# Reading a nanobody's interface with a BolA/IbaG protein

A loop methionine offers its flexible, oily side chain to an approaching binder. It belongs to our target, a BolA/IbaG family iron-sulfur metabolism protein from Gammaproteobacteria, at a site built from helices and loops.

Target sequence: MNKEHIQTIIQNALSDARLEFIGDDCNLQLRIISDSFEGMPMVKRHKIILNMLSESFQSGELHALSLKTQTKAENS

Starting nanobody: QVQLQESGGGLVQPGGSLRLSCAASGTASLSVLVGWYRQAPGKERELVASIFNNDNTVYAESVEGRFTISRDNVKNTLYLQMNSLKPEDTAMYYCRDFKTGSWGQGTQVTVSS

Structure prediction before any mutation:
């Protein structure tokens, strides 16, 4: 898994996003902090992120993913 | 920096339809992810729908099946087709470019008999 590539995909859509990669390729948790999540319930935040990463799942770069999504205010 | 201009709002009866447009200004292109939000008086701004440059979409549950988001990447214009409108759809509607965080000025939609 190429962390820089995943970060580039997400930041190309959400330029303020800060990413934290936790765990390994088999048990990856991706924590994303972005104010773009304001006004979005968690289910919709996760659906948007998974849509960004659909090609990464198809290519096998990502196998499994757990998401944690927060705004900057939620992170404090 | 993208500047966004919404249009197409108005007064409509329940069950009616409206089509909102959002044009990106200058040489700016719509980014990978763009969408519509709305804000009713006394409420927080909420996501209505979003669309990727590959046409994948995400809708709020309250509008799914009634609203359709679309984009024209040649004209750099974002659309929201709003069918089966209800009084609870009354709000100021805003276009957003998620990469820049830019908002439009808003267009008022009022659903009232």
């Amino acid at each position: 898994m190429n962390k820089e590539h995943i970060q580039t995909i997400i930041q190309n859509a959400l330029s303020d996003a800060r990413l934290e990669f936790i765990g390994d390729d088999c048990n990856l948790q991706l924590r994303i902090i972005s104010d773009s999540f304001e006004g979005m319930p968690m289910v919709k935040r996760h659906k948007i992120i998974l849509n960004m990463l659909s090609e990464s799942f198809q290519s096998g770069e990502l196998h499994a993913l757990s998401l944690k999504t927060q705004t900057k205010a939620e992170n404090s | 920096q993208v500047q966004l201009q919404e249009s197409g709002g108005g007064l409509v009866q329940p069950g009616g339809s409206l089509r909102l447009s959002c044009a990106a200004s200058g040489t700016a292109s719509l980014s990978v992810l763009v969408g519509w939000y709305r804000q009713a008086p006394g409420k927080e701004r909420e996501l209505v729908a979003s669309i990727f440059n590959n046409d994948n979409t995400v809708y709020a549950e309250s509008v799914e099946g009634r609203f359709t988001i679309s984009r024209d990447n040649v004209k750099n214009t974002l659309y929201l087709q709003m069918n089966s409108l209800k009084p609870e759809d009354t709000a100021m509607y805003y276009c957003r470019d998620f990469k820049t965080g830019s908002w439009g000025q808003g267009t008022q939609v009022t659903v009232s008999s």

Every structure and binding change here is a computational prediction, not an observation. Numbering runs sequentially along each chain, without an antibody scheme.

At the start, the binder's CDR3 loop rests Phe98 against that methionine, target Met40. CDR2 meets the target helix around Ile48, CDR1 touches target Ala13, and framework residues Tyr37 and Leu47 hydrogen-bond to the target's backbone. Each step makes swaps in the best binder so far, the reference, and only improvements are carried forward.

## Around the binding loops

Step 1. Is p.Ser50Tyr/p.Asn56Phe/p.Val58Arg, in CDR2, better, worse or a tie?

Prediction: Far worse. In the reference, Val58 lies against target Lys44, Lys47 and Ile48, while Ser50 and Asn56 graze target Ile48 and Asn51 respectively. The variant cannot be placed reliably. Crowding, or an arginine beside lysines, could be responsible.

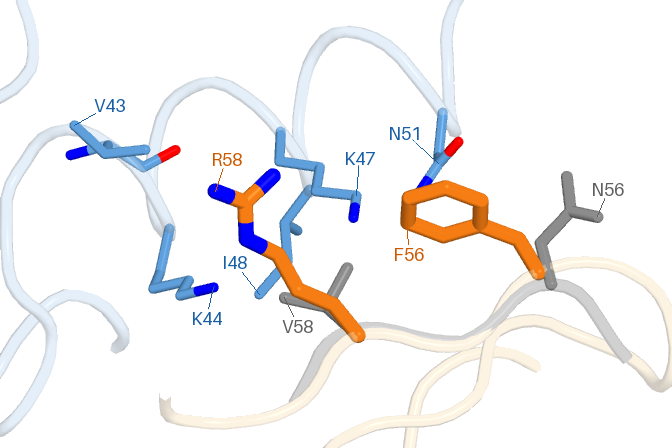
Swaps p.Val58Arg/p.Asn56Phe, laid onto the earlier pose near target Lys44, Lys47, Ile48 and Asn51, with old side chains gray, new ones orange and target residues blue. Throughout, dashed lines are the polar contacts of just the one model drawn; a bond that most other predictions lack is treated as absent in the text.

Step 2. Would p.Val32Met, in CDR1, improve our hit?

Prediction: No, a setback. Valine sits snugly on target Ala13, whereas methionine only brushes Ala13 and Asn12. A compact, branched side chain seems to fit better than a long, flexible one.

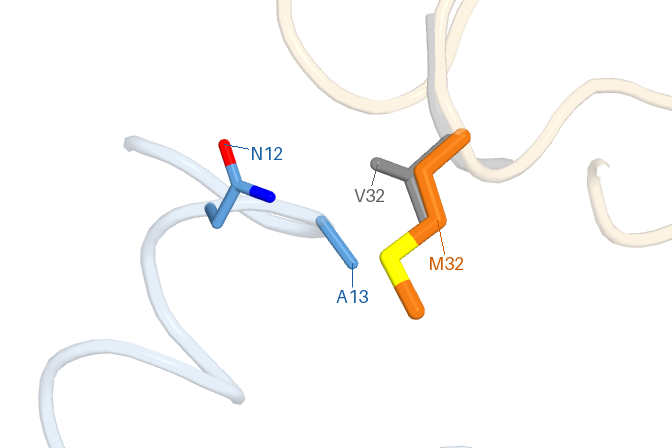
Swap p.Val32Met beside target Asn12 and Ala13.

Step 3. Is p.Lys99Arg, in CDR3, favourable or unfavourable for binding?

Prediction: Neither; it looks neutral. Lysine's hydrogen bond to target Asn12 gives way to packing, while the backbone still bonds to target Ala13 and Ser15, which may explain the tolerance. Lys99 stays.

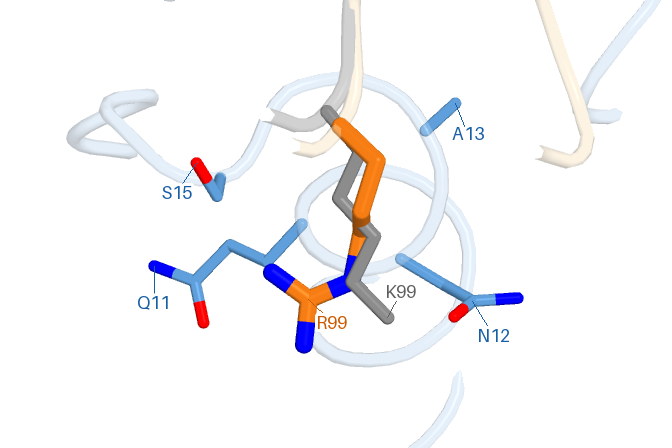
Swap p.Lys99Arg with target Asn12, Ala13 and Ser15.

Step 4. How does p.Phe52Asn/p.Asn54Tyr, in CDR2, compare with the reference?

Prediction: It probably outperforms the reference, and so replaces it. Phe52 lies across target Ile48, Asn51 and Met52; Asn52 merely skims Asn51. Position 54, previously free, now grazes target Glu55. Meanwhile binder Leu33 settles on target Ile48, and binder Asn56 on target Asn51. Removing the ring may let these neighbours approach, though neither swap is tested alone.

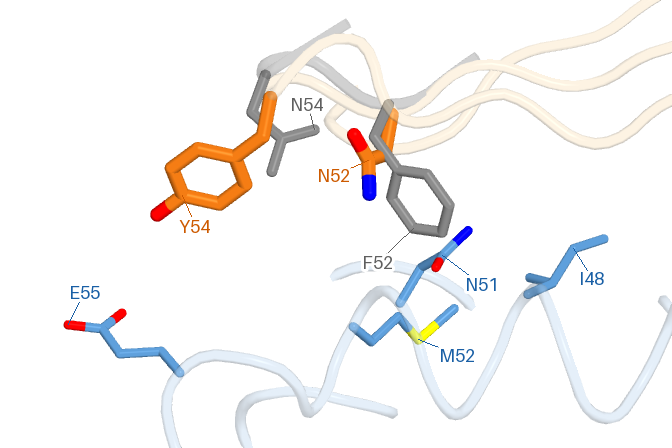
Swaps p.Phe52Asn/p.Asn54Tyr facing target Ile48, Asn51, Met52 and Glu55.

Step 5. Does p.Val58Leu/p.Lys99Ser outperform the reference?

Prediction: No, it underperforms severely, with no dependable binding arrangement. Leucine may crowd valine's seat on the target helix, and serine may be too short to bond with target Asn12 as lysine does. We cannot separate the two.

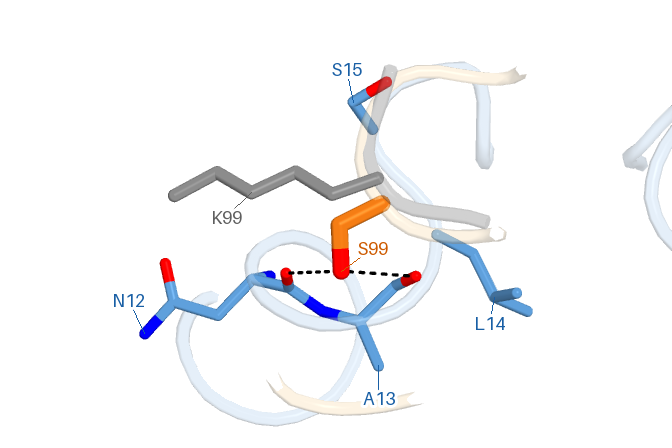
Swap p.Lys99Ser near target Asn12, Ala13 and Ser15.

## CDR2 beside the target helix

Step 6. Would p.Asn56Ser raise or lower binding?

Prediction: Neither; binding is likely unchanged. Both small polar residues lean on target Asn51, so the amide appears dispensable. The reference keeps Asn56.

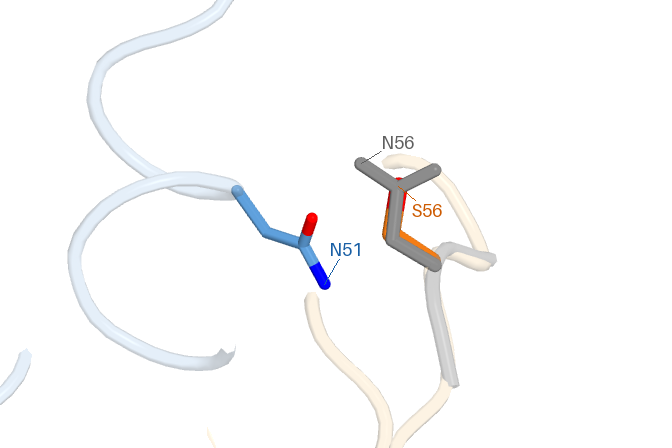
Swap p.Asn56Ser next to target Asn51.

Step 7. Which tag fits p.Ser50Ala: better, worse or tie?

Prediction: Far worse. Ser50 hardly reaches target Ile48, yet without its hydroxyl the binder finds no convincing placement. That contact does not explain the loss; perhaps the hydroxyl supports the binder's own shape.

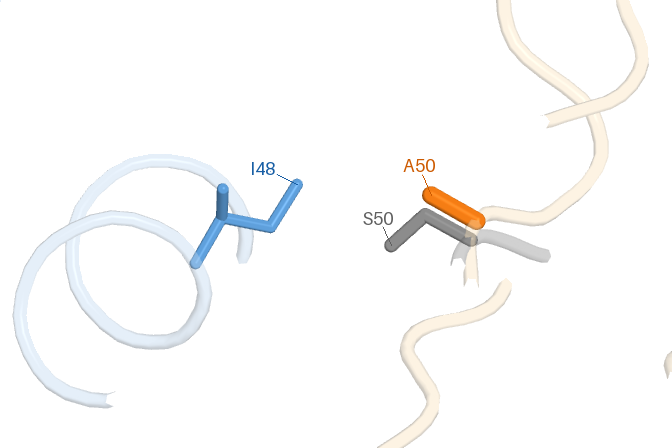
Swap p.Ser50Ala near target Ile48.

## The Ser36–Met40 patch and the neighbouring helix

Step 8. Would adopting p.Phe98Ser improve our hit?

Prediction: No, a large setback. The ring nestles against target Leu14, Ser36 and Met40, whereas serine only skims target Ala13, Leu14, Ser15 and Ser36. Binder Tyr37 loses its bond to the target's Ser36 backbone, although binder Val32 gains packing on target Asn12. A small polar residue presumably leaves this oily patch uncovered.

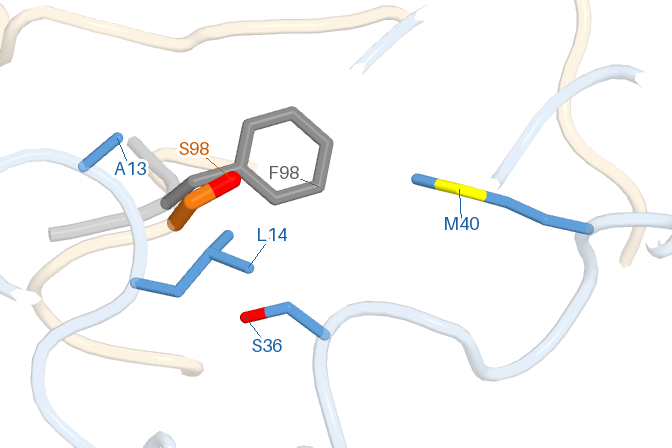
Swap p.Phe98Ser among target Leu14, Ser36 and Met40.

Step 9. Is p.Asn52Tyr/p.Asn53Thr/p.Gly101Asn favourable or unfavourable?

Prediction: Favourable, and all three swaps carry forward. Position 52 trades a faint touch on target Asn51 for packing on target Met52, a natural partner for an aromatic ring. Positions 53 in CDR2 and 101 in CDR3 make no lasting target contact before or after. Binder Arg96 takes over from Tyr37 in bonding to the target's Ser36 backbone. The credit belongs to the group.

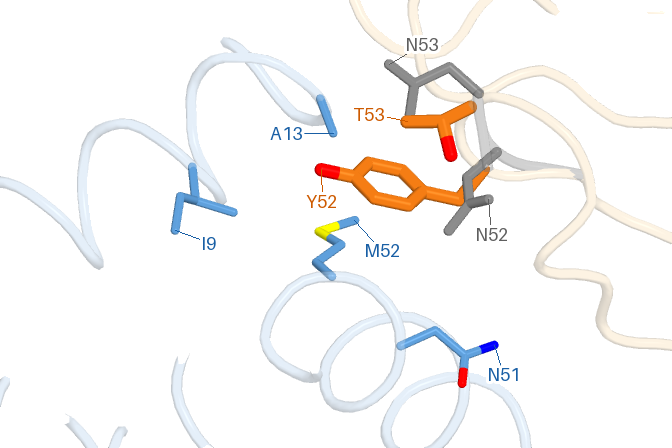
Swaps p.Asn52Tyr/p.Asn53Thr with target Ile9, Ala13, Asn51 and Met52.

Step 10. How does p.Arg96Tyr/p.Phe98Leu, in CDR3, affect this binder?

Prediction: It probably falls far below the reference, and its position on the target is uncertain. Tyrosine may fail to reproduce arginine's bond to target Ser36, while leucine offers target Leu14 and Met40 less surface than a ring does.

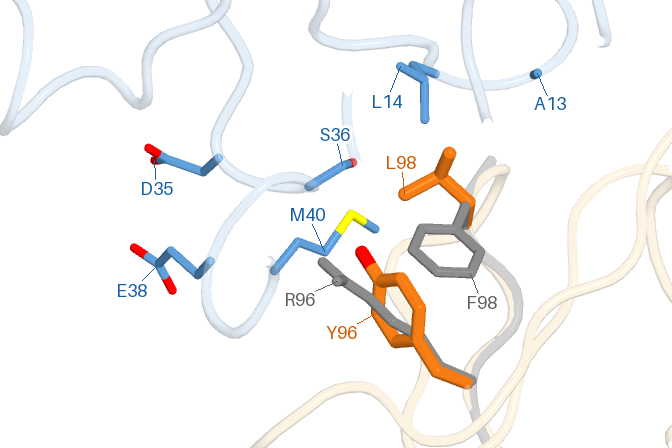
Swaps p.Arg96Tyr/p.Phe98Leu, laid onto the earlier pose near target Leu14, Ser36 and Met40.

Step 11. Does p.Tyr52Leu/p.Tyr59Leu/p.Phe98Met outperform the reference?

Prediction: No, it underperforms by a wide margin. Leu52 retains packing on target Met52 and adds Asn51, and Leu59 keeps tyrosine's backbone bond to target Lys44. Met98 still meets target Met40 and bonds through its backbone to Ser36, but gives up Leu14. Binder Lys99 also loses its backbone bond to target Ala13. The visible losses suggest CDR3, without clearing the other swaps.

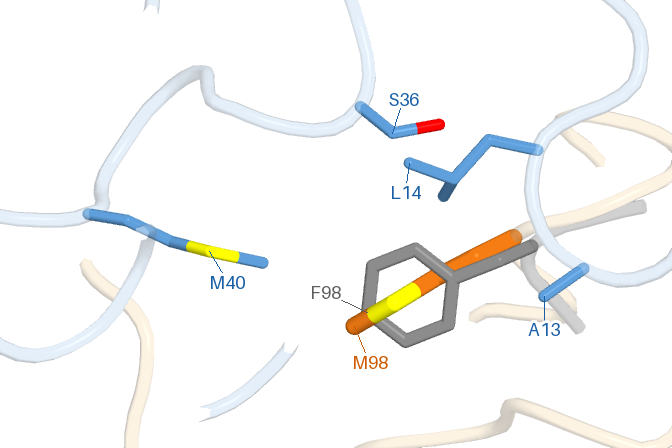
Swap p.Phe98Met beside target Ala13, Leu14, Ser36 and Met40.

Step 12. Better, worse or tie for p.Val58Tyr/p.Phe98Val?

Prediction: Far worse, with no trustworthy complex to inspect. Tyrosine may be too bulky for valine's place among target Lys44, Lys47 and Ile48, and valine too short to span target Leu14 and Met40 as Phe98 does.

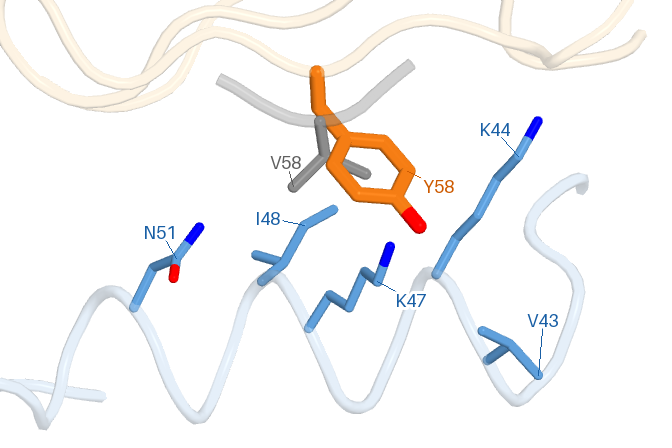
Swap p.Val58Tyr facing target Lys44, Lys47 and Ile48.

## Opposite target Asn51 and Met52

Step 13. Would p.Tyr52Phe/p.Tyr54Arg/p.Asn101Gly give us a better hit?

Prediction: No, a setback. Either ring rests on target Met52, and positions 54 and 101 lack steady target contacts in both designs. The bond to target Ser36 passes from binder Arg96 back to Tyr37, a shift that does not clearly explain the decline.

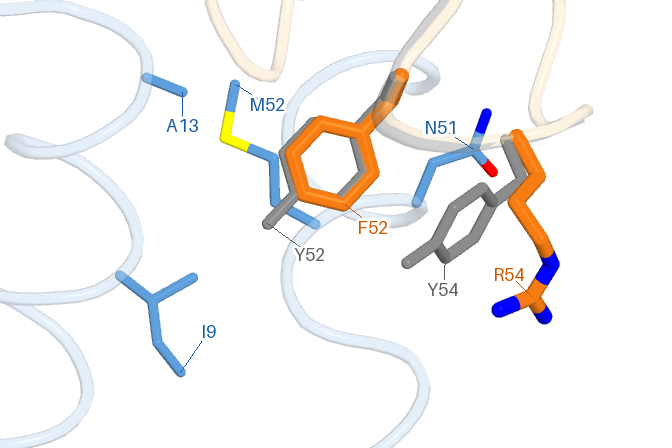
Swaps p.Tyr52Phe/p.Tyr54Arg near target Asn51 and Met52.

Step 14. Is p.Val32Ser/p.Tyr52Met favourable or unfavourable?

Prediction: Strongly unfavourable. The binder's new methionine preserves contact with target Met52, but Ser32 replaces valine's packing on target Ala13 with glancing touches there and at Asn12. Binder Lys99 loses its hydrogen bond to target Asn12. Both the loss of nonpolar surface at 32 and the missing ring at 52 may contribute.

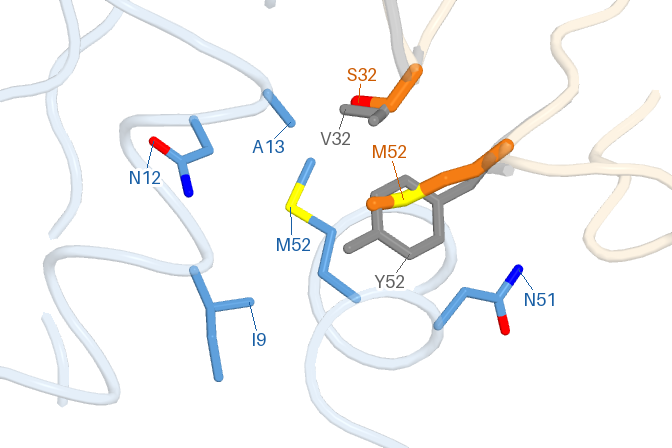
Swaps p.Val32Ser/p.Tyr52Met with target Asn12, Ala13 and Met52.

Step 15. How does p.Tyr52Arg fare against the reference?

Prediction: It probably underperforms badly. Tyrosine's packing on target Met52 gives way to an unresolved binding arrangement. A charged group is plausibly costly against this nonpolar surface.

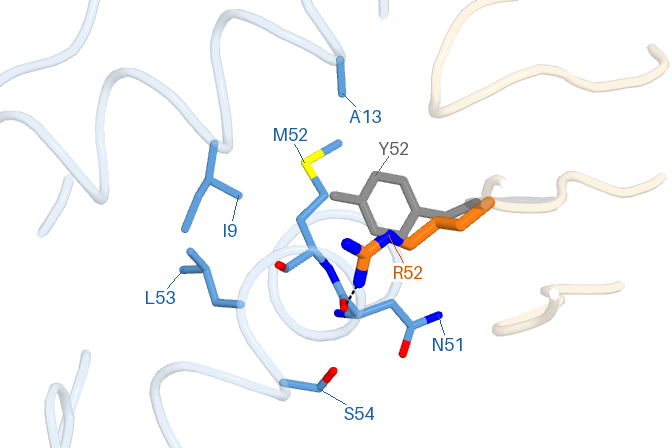
Swap p.Tyr52Arg near target Ile9, Ala13, Asn51 and Met52.

Step 16. Does p.Tyr52Phe alone outperform the reference?

Prediction: No, it underperforms. Both rings lie on target Met52 and differ only by a hydroxyl. That group evidently helps in the model, though the contacts do not show how.

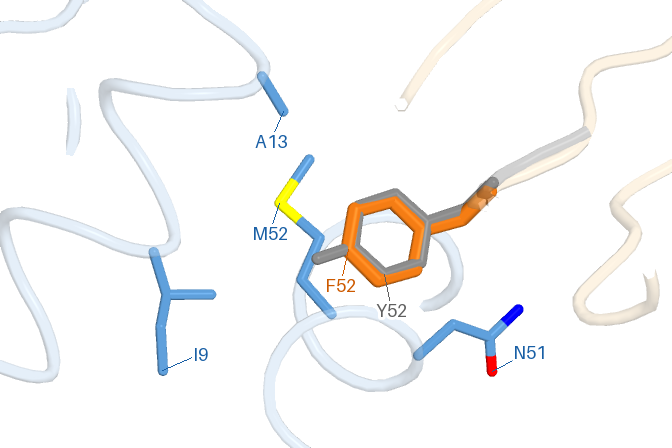
Swap p.Tyr52Phe beside target Asn51 and Met52.

Step 17. Would p.Asn56Gly raise or lower binding?

Prediction: Raise it, most likely, making this the new reference. Glycine only brushes target Asn51, where asparagine sits firmly. However, binder Tyr52 now packs against that residue, and binder Leu33 reaches target Leu14. Glycine's smallness or backbone freedom may let its neighbours settle closer.

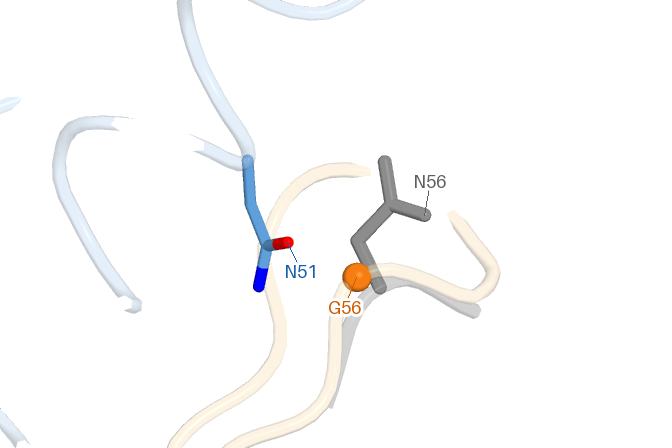
Swap p.Asn56Gly next to target Asn51.

## CDR3 over target Leu14 and Met40

Step 18. Is p.Phe98Trp better, worse or a tie?

Prediction: Worse. Tryptophan keeps phenylalanine's packing on target Leu14, Ser36 and Met40 and adds a hydrogen bond to the Ser36 backbone, while binder Tyr37 gains one to the backbone of target Glu38. But binder Arg96 loses its bond to target Ser36, and binder Leu33 its packing on target Leu14. The larger ring appears to displace useful neighbours.

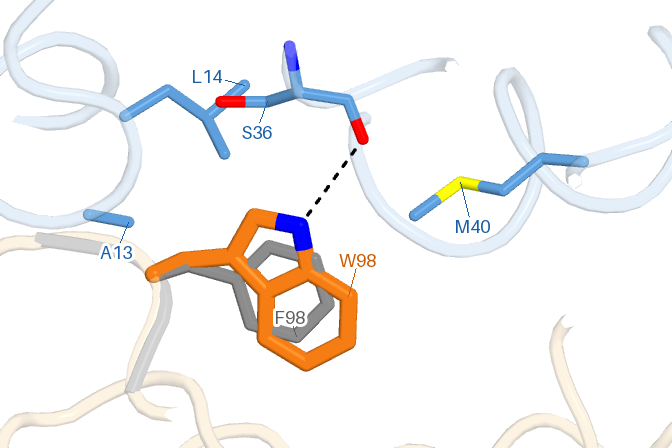
Swap p.Phe98Trp among target Leu14, Ser36 and Met40.

## The whole interface

The best design comes from step 17 and carries p.Phe52Tyr/p.Asn53Thr/p.Asn54Tyr/p.Asn56Gly/p.Gly101Asn. It is predicted to bind far better than the start, through a confidently modelled interface.

Final sequence: QVQLQESGGGLVQPGGSLRLSCAASGTASLSVLVGWYRQAPGKERELVASIYTYDGTVYAESVEGRFTISRDNVKNTLYLQMNSLKPEDTAMYYCRDFKTNSWGQGTQVTVSS

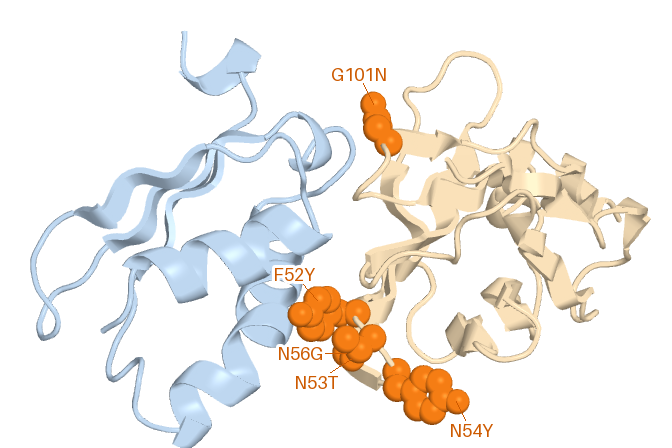
The final complex, with the target pale blue, the binder pale orange and side chains that differ from the start as orange spheres.

So what does this target want? The predictions favour phenylalanine at binder position 98, covering target Leu14 and Met40, and tyrosine at 52, against target Asn51 and Met52. They favour compact valine at 32 on target Ala13, serine at 50, and glycine at 56, which seems to help Tyr52 and Leu33 pack. Valine at 58 also looks worth keeping against the helix, although it is only ever changed alongside other residues.

Around this packing, binder Leu47, Tyr59 and Arg96 hydrogen-bond to target Gly39, Lys44 and Ser36 respectively. Binder Lys99 holds target Asn12, Ala13 and Ser15, and arginine serves about as well there. The individual value of binder Thr53, Tyr54 and Asn101 remains unknown.

The predictions argue against shrinking or enlarging Phe98, putting arginine at 52, lengthening Val32, or stripping the hydroxyl from Ser50 or Tyr52. Above all, they favour side chains that fit their own patch while leaving their neighbours room to fit theirs.